The starting design is a 125-residue nanobody, modelled against a bacterial thioesterase with its CDR3 loop lying across a helix and a neighbouring strand. All structures and binding effects described here are computed; none is measured.

Target sequence: MKDTLKAGIANEASYEVTEDLSPPHLPVKVLSTPSMIQWIEGTCLMTAQPHLDEGETTVGVHVCVSHSGPARAGERVQVRVRLKEIRKRRLVFETEVHAPQGVISEGTHERSVIGRRRFG

Starting design: EVQLQASGGGFVQPGGSLRLSCAASGYSLSDFDMGWFRQAPGKEREFVSAIDSDDDSTTYYADSVKGRFTISRDNSKNTVYLQMNSLRAEDTATYYCAPFKPLGKGQFIVLSNYWGQGTQVTVSS

Backbone model:
Amino acid sequence: MKDTLKAGIANEASYEVTEDLSPPHLPVKVLSTPSMIQWIEGTCLMTAQPHLDEGETTVGVHVCVSHSGPARAGERVQVRVRLKEIRKRRLVFETEVHAPQGVISEGTHERSVIGRRRFG
Amino acid sequence: EVQLQASGGGFVQPGGSLRLSCAASGYSLSDFDMGWFRQAPGKEREFVSAIDSDDDSTTYYADSVKGRFTISRDNSKNTVYLQMNSLRAEDTATYYCAPFKPLGKGQFIVLSNYWGQGTQVTVSS
């Protein structure tokens, strides 16, 4: 881990909701919870990566987020993440997801810093 | 601060060629999957090509550019390239390079601060 890996690091990414991201059991095309969580995890991973040593990465170890509103196909959402805390190799992120109508998710995501050679 | 610099754009006639470069400072590109993206005026940014970070450096192309564009990387220079051949008017766009994470099913993640200035490619007769 580099010295630049500090609490307060924040980033965001923008995503378009497409029809293939919709739960198959709903009559309308909206962003599914699993797809939203995948975006949250990936945004955290990408936010941490520049602050890691060569050959290091992160793996997800905890997700606790709400999904309190819809985002329809054709809308864009913003995933905002902030590194709240570092406990040795454990990174604790605060996360939000913003749809055009407002915030549709809030919570935390934790990742562990590991060496890539450990997995091959 | 992570800085990405795309360069090599210009004016070219249909059928011509250009080579784009993407250099980074502040971090090593060898740990990232790298992508080229483009945005024409009034359109959304779209995927063009990618090269993954593993030893085989597997390459991917949008259908509209297959057989015409070639992505490559030189980790010793911390640089990614896009060789563009047989250029067409519809290739006119601002071209961006960025670290990205593929999600499968054509989905990907790019952090908003990685969208640098880009480099303009104009194909006109």

Numbering runs sequentially along each chain, without an antibody scheme. The binder's K101, I109 and L111 surround target M46, while binder S112 hydrogen-bonds to target E12. In CDR1, F32 rests on target Q49 and P50, and framework E44 forms a salt bridge with target R76. Each variant changes the parent, meaning the best binder design so far, and is compared with it.

Problem: Characterise the effect of S30->E, D31->W and F100->L on binding. In CDR1, S30 has no steady contact and D31 grazes target E54; in CDR3, F100 grazes target M46.

Solution: Very unfavourable: predicted binding suffers greatly, and the parent stays. No reliable pose emerges, so contacts cannot show which change is responsible.

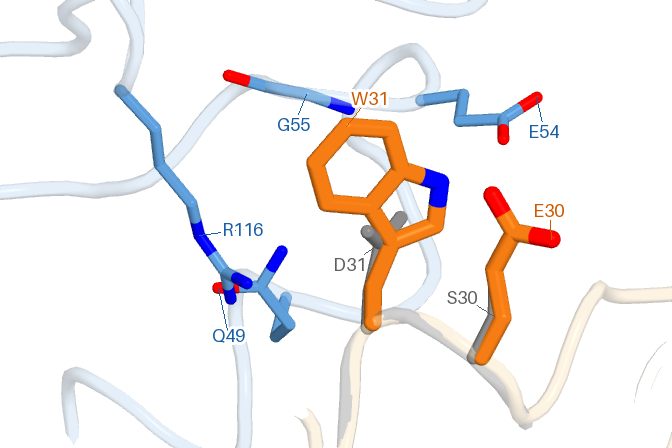
D31->W and S30->E overlaid on the parent's pose near target E54 and R116, with old side chains gray, new ones orange and target residues blue. These views use one predicted model apiece and draw its polar contacts as dashes; the discussion ignores those that don't recur across predictions.

Problem: Do Q107->H and I109->V, both in CDR3, reduce the binder's hold? Q107 brushes target E16, T18, L21 and W39, while I109 sits against Y15, G42 and M46.

Solution: No, the predicted hold becomes firmer, and both changes are kept. H107 settles against target T18, D20 and L21 and hydrogen-bonds to D20, while V109 retains isoleucine's partners. The histidine's added contacts may explain the gain, though neither change is tested alone.

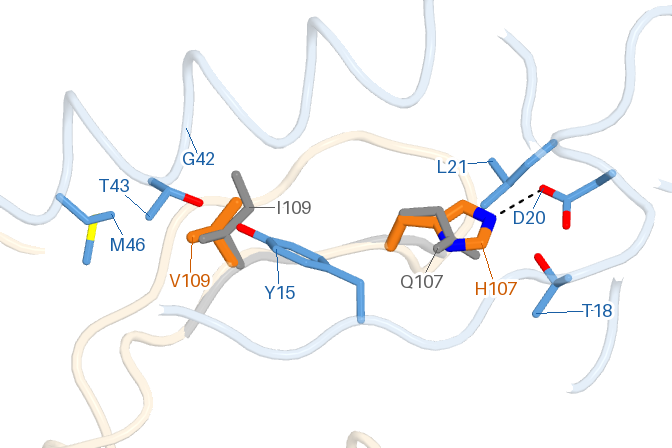
I109->V and Q107->H with target Y15, T18, D20, L21 and M46.

Problem: If L103->Y, V109->S and S112->V were the only differences from the parent, would binding remain the same? These CDR3 residues meet, respectively, target Q38, the Y15/G42/M46 patch and E12.

Solution: No, it is predicted to decrease sharply, so the parent stands. Y103 shifts to target W39, S109 keeps only target Y15, and V112 loses the side-chain hydrogen bond to target E12. Losing nonpolar packing and a polar anchor together is a plausible cause.

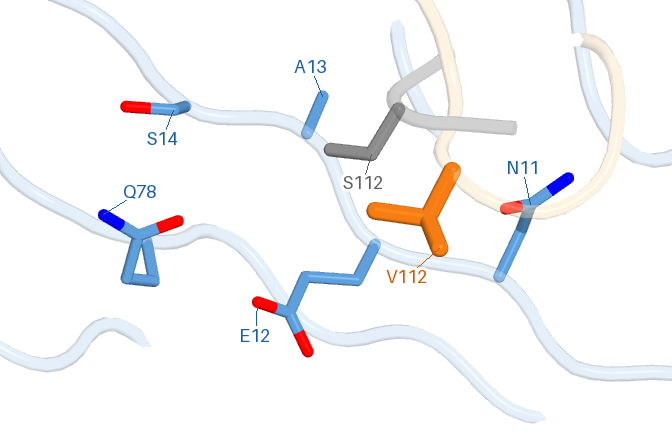
S112->V beside target N11, E12 and A13.

Problem: What are D31->E, L111->V and Y114->T likely to do to binding? D31 lies near target E54 and bonds through its backbone to R116. In CDR3, L111 contacts target N11, T43 and M46, and Y114 skims target M46 and P50.

Solution: Likely diminish it, so none is kept. E31 gains a salt bridge to target R116 but remains near the like-charged E54. V111 keeps the same partners, and T114 has no lasting contact. The smaller CDR3 side chains may pack less fully, but the contacts give no clear explanation.

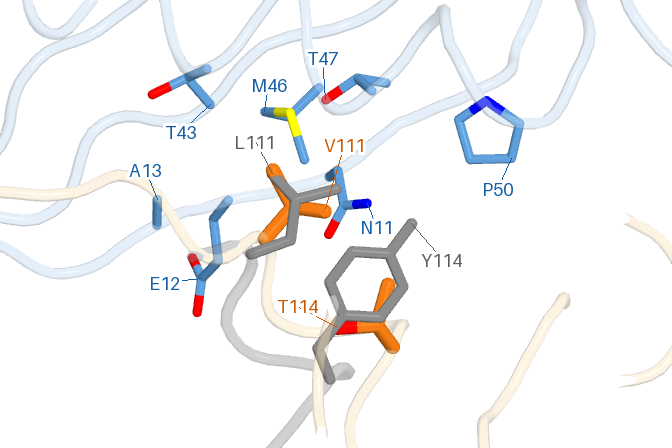
L111->V and Y114->T with target N11, T43, M46 and P50.

Problem: Characterise the effect of S112->G alone. This serine bonds to the backbone of target E12 through both its own backbone and its side chain.

Solution: Unfavourable: modelled binding suffers, and serine stays. Glycine preserves the backbone pairing but loses the hydroxyl's bond and the packing on target E12. That loss probably explains the result, perhaps along with glycine's greater flexibility.

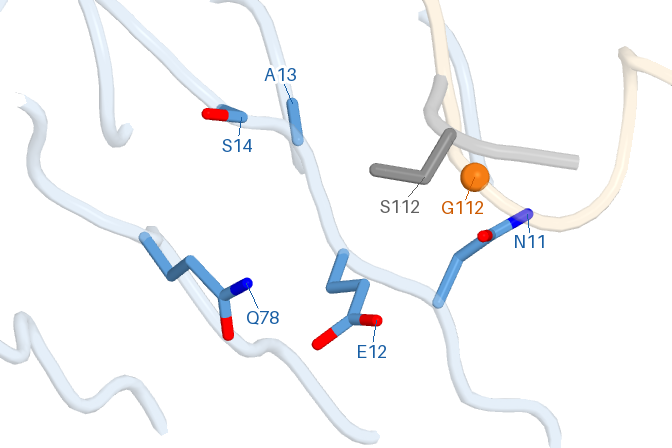
S112->G beside target E12, A13 and S14.

Problem: Do F100->M, K101->L and V109->W loosen the hold of CDR3? F100 lightly touches target M46, K101 lies on target L45 and M46, and V109 occupies the Y15/G42/M46 patch.

Solution: Yes, the predicted hold is greatly reduced, and the parent remains. The variant cannot be placed with confidence. Tryptophan may be too bulky for a site that accommodates valine or isoleucine, although its effect is not isolated.

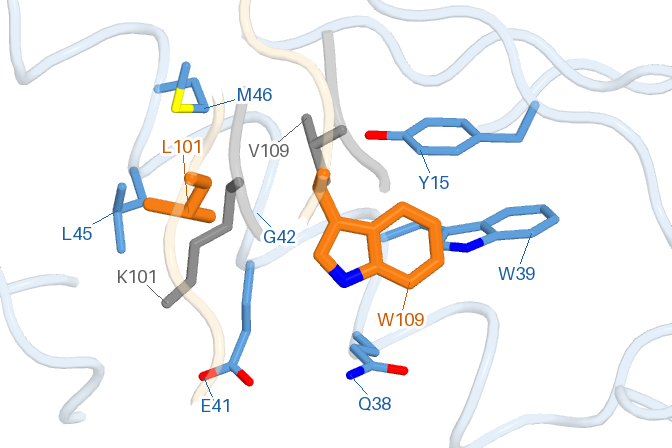
V109->W and K101->L overlaid on the parent's pose near target Y15, G42, L45 and M46.

Problem: With V109->Y, L111->I and Y114->H, would binding remain the same? V109 and L111 flank target M46, which Y114 only brushes.

Solution: No, it is expected to fall steeply, and the changes are dropped. There is no dependable pose to inspect. Crowding by an aromatic ring at binder position 109 is again possible, but the other changes could contribute.

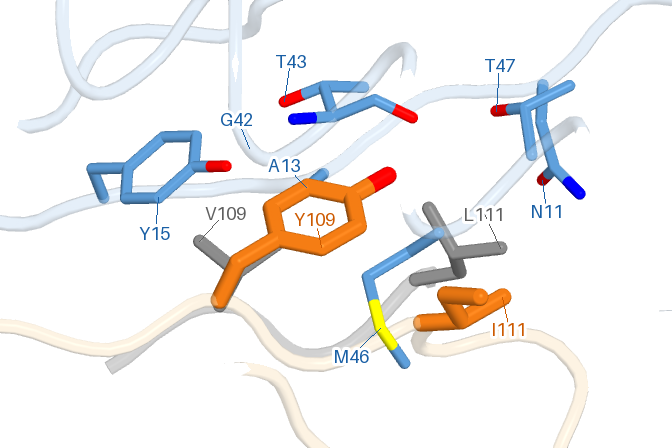
V109->Y and L111->I overlaid on the parent's pose near target N11, Y15 and M46.

Problem: What's D31->N likely to do to binding? This CDR1 aspartate sits close to target E54 and makes a backbone hydrogen bond to target R116.

Solution: Likely enhance it, and this variant becomes the parent. N31 keeps that bond and adds hydrogen bonds to target R116 and the backbone of G55. A neutral amide of similar size presumably relieves repulsion from target E54 while still offering polar contacts.

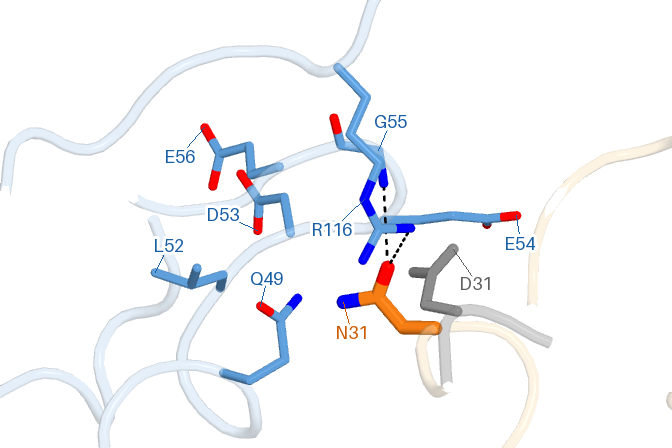
D31->N among target E54, G55 and R116.

Problem: Characterise the effect of F32->H and S53->W. F32 rests on target Q49 and P50, while S53, in CDR2, just reaches target R116.

Solution: Neutral: predicted binding is about the same, so the parent is retained. H32 keeps phenylalanine's partners and W53 leans on target R116, while binder L111 loses contact with target T43. Small gains and losses may cancel.

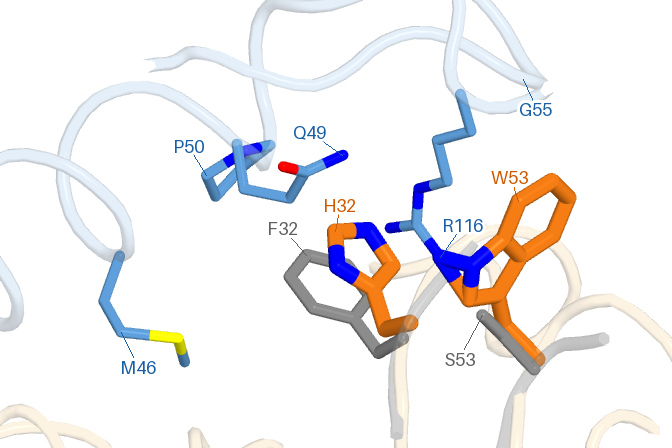
F32->H and S53->W with target Q49, P50 and R116.

Problem: Do F32->H, K101->L and G104->P weaken the hold? F32 touches target Q49 and P50. In CDR3, K101 touches target L45 and M46, and G104 has no regular partner.

Solution: No, the computed hold becomes firmer, and all three carry forward. L101 covers target G42 as well as L45 and M46, H32 keeps target Q49, and P104 grazes target Q38. Leucine plausibly suits this nonpolar helix face better than lysine, and proline may stiffen the loop, but the credit cannot be divided.

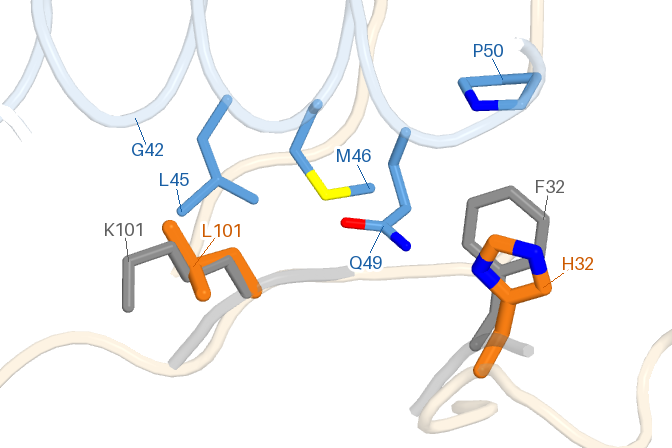
K101->L and F32->H with target G42, L45, M46 and Q49.

Problem: If only N31->D, H107->R and S112->E set a variant apart, would binding remain the same? N31 contacts target E54 and R116, H107 target T18, D20 and L21, and S112 target E12.

Solution: No, predicted binding decreases, and the parent stays. R107 forms a salt bridge with target D20, but D31 restores a negative charge beside target E54, and E112 lacks serine's side-chain bond. These costs echo the single-change variants and appear to outweigh any benefit from arginine.

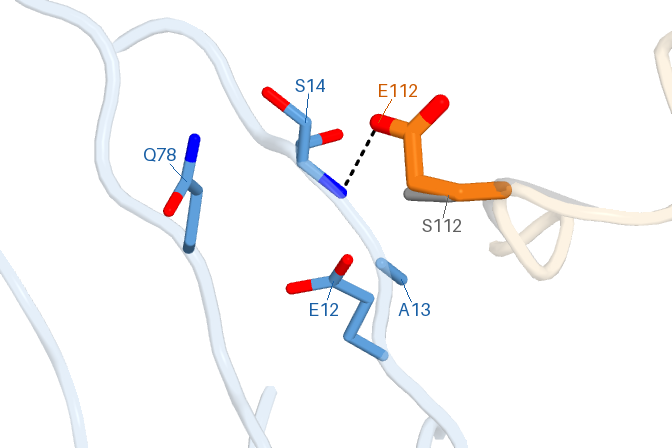
S112->E beside target E12, S14 and Q78.

Problem: What are K105->G, V109->I and L111->P likely to do? In CDR3, K105 bonds to the backbone of target D20, V109 meets target Y15, G42 and M46, and L111 meets target N11 and M46.

Solution: Likely diminish binding greatly, so the variant is set aside. G105 scarcely reaches target D20, I109 loses target M46, and P111 keeps leucine's partners. Proline may strain the backbone next to binder S112, though the contacts do not establish this.

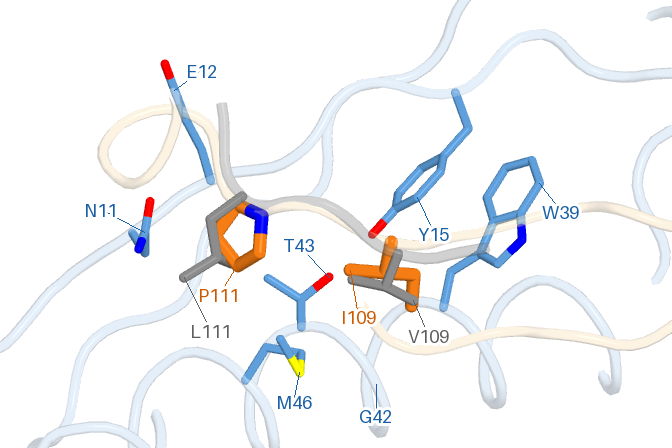
V109->I and L111->P with target N11, Y15, G42 and M46.

Problem: Characterise the effect of D54->R and S112->H. D54, in CDR2, has no stable contact, while S112 pairs with target E12.

Solution: Unfavourable: computed binding suffers, and neither is kept. R54 finds no steady partner, and H112 keeps the backbone pairing without the side-chain bond. Binder H107 also loses its bond to target D20. The missing serine hydroxyl is again a likely contributor.

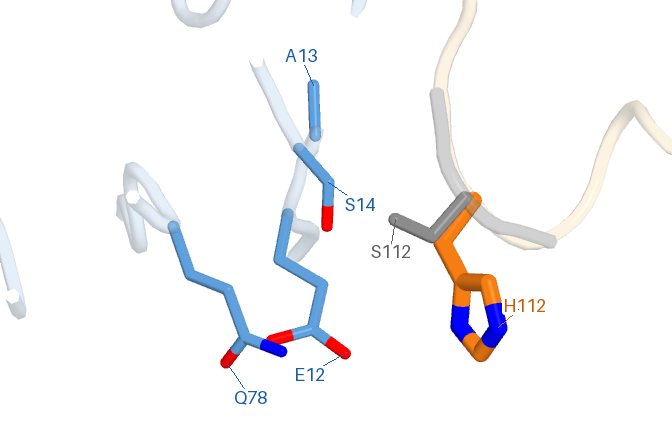
S112->H beside target E12, S14 and Q78.

Problem: Do N31->S, S53->G and L111->R reduce the hold? N31 contacts target E54 and R116, S53 skims R116, and L111 lies against target N11 and M46.

Solution: Yes, the predicted hold is much reduced, leaving the parent in place. No trustworthy pose is found. A long, charged arginine may fit poorly beside target M46, but that remains conjecture.

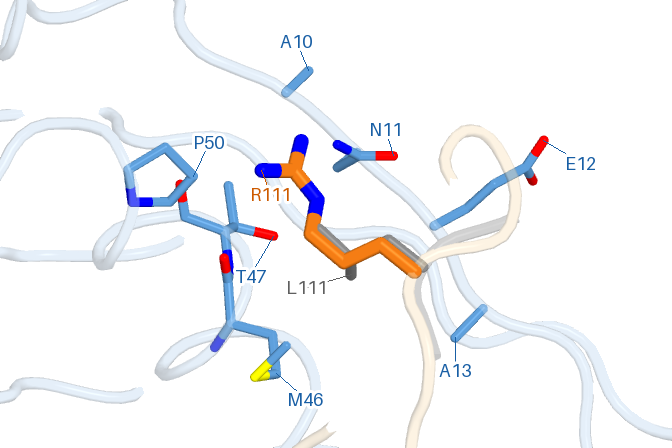
L111->R overlaid on the parent's pose near target N11, M46 and T47.

Problem: Given S30->N, S53->W and K105->G, would binding remain the same? S30 now hydrogen-bonds to target E54, S53 grazes target R116, and K105 contacts target D20.

Solution: No, it is predicted to increase, and all three are adopted. N30 keeps the bond to target E54, W53 lies against target R116, and G105 lets go of target D20. Binder N31 gains hydrogen bonds and packing with target Q49. Tryptophan's ring suits arginine, but it brought no net gain alongside F32->H earlier, so the new CDR1 contacts may matter too.

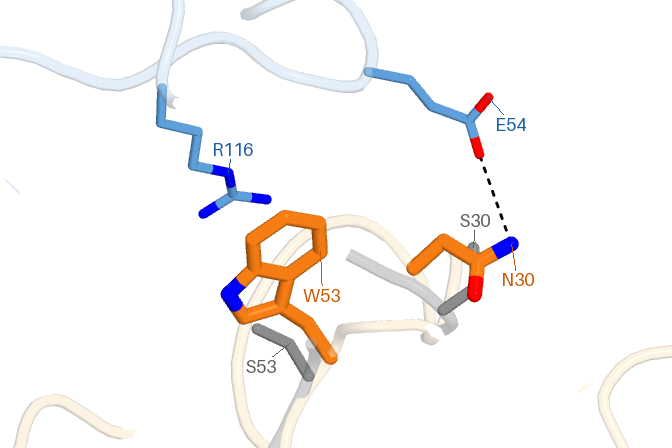
S30->N and S53->W with target E54 and R116.

Problem: What are P99->I and N113->M likely to do to binding? In CDR3, P99 brushes target M46, and N113 hydrogen-bonds to target N11.

Solution: Likely diminish it severely, so the parent stands. The pose is too uncertain to supply contacts. Methionine cannot reproduce an amide's hydrogen bonding, and removing proline may reshape the loop; either could be responsible.

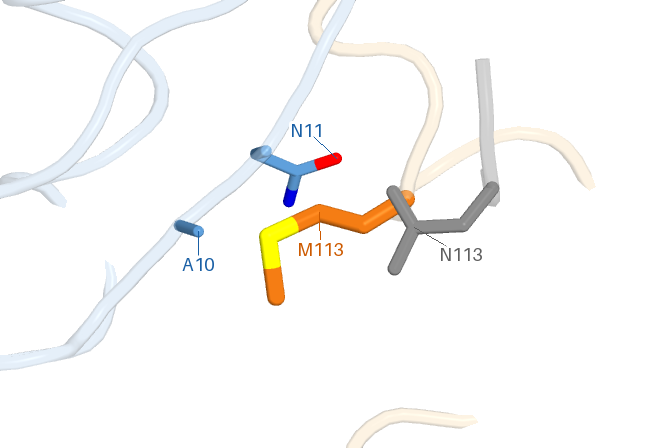
N113->M overlaid on the parent's pose near target A10 and N11.

The best design overall carries S30->N, D31->N, F32->H, S53->W, K101->L, G104->P, K105->G, Q107->H and I109->V. It has a confidently modelled interface and is predicted to bind far better than the start.

Final design: EVQLQASGGGFVQPGGSLRLSCAASGYSLNNHDMGWFRQAPGKEREFVSAIDWDDDSTTYYADSVKGRFTISRDNSKNTVYLQMNSLRAEDTATYYCAPFLPLPGGHFVVLSNYWGQGTQVTVSS

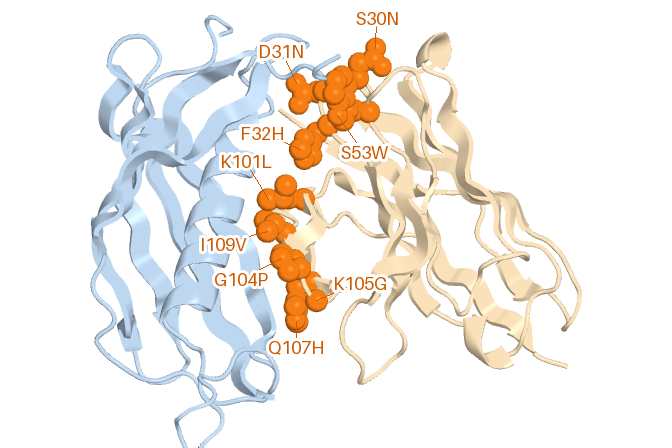
The whole final complex, with the target pale blue, the binder pale orange and side chains that differ from the start as orange spheres.

The predictions favour a core of moderately sized aliphatic side chains, with binder L101, V109 and L111 gathered around target M46. Polar CDR3 residues border it: H107 bonds to target D20, N113 to target N11, and S112 to the backbone of target E12. Single changes support serine at 112 and neutral asparagine at 31 most directly. In the final model, binder W53 also covers target R116, binder D54 and D56 form salt bridges with target R118, and framework E44 pairs with target R76.

The predictions disfavour replacing binder S112 or placing an acid at 31, beside target E54. On the weaker evidence of combined changes, they also argue against aromatic residues or serine at 109, replacing leucine at 111, and giving up P99 and N113 together.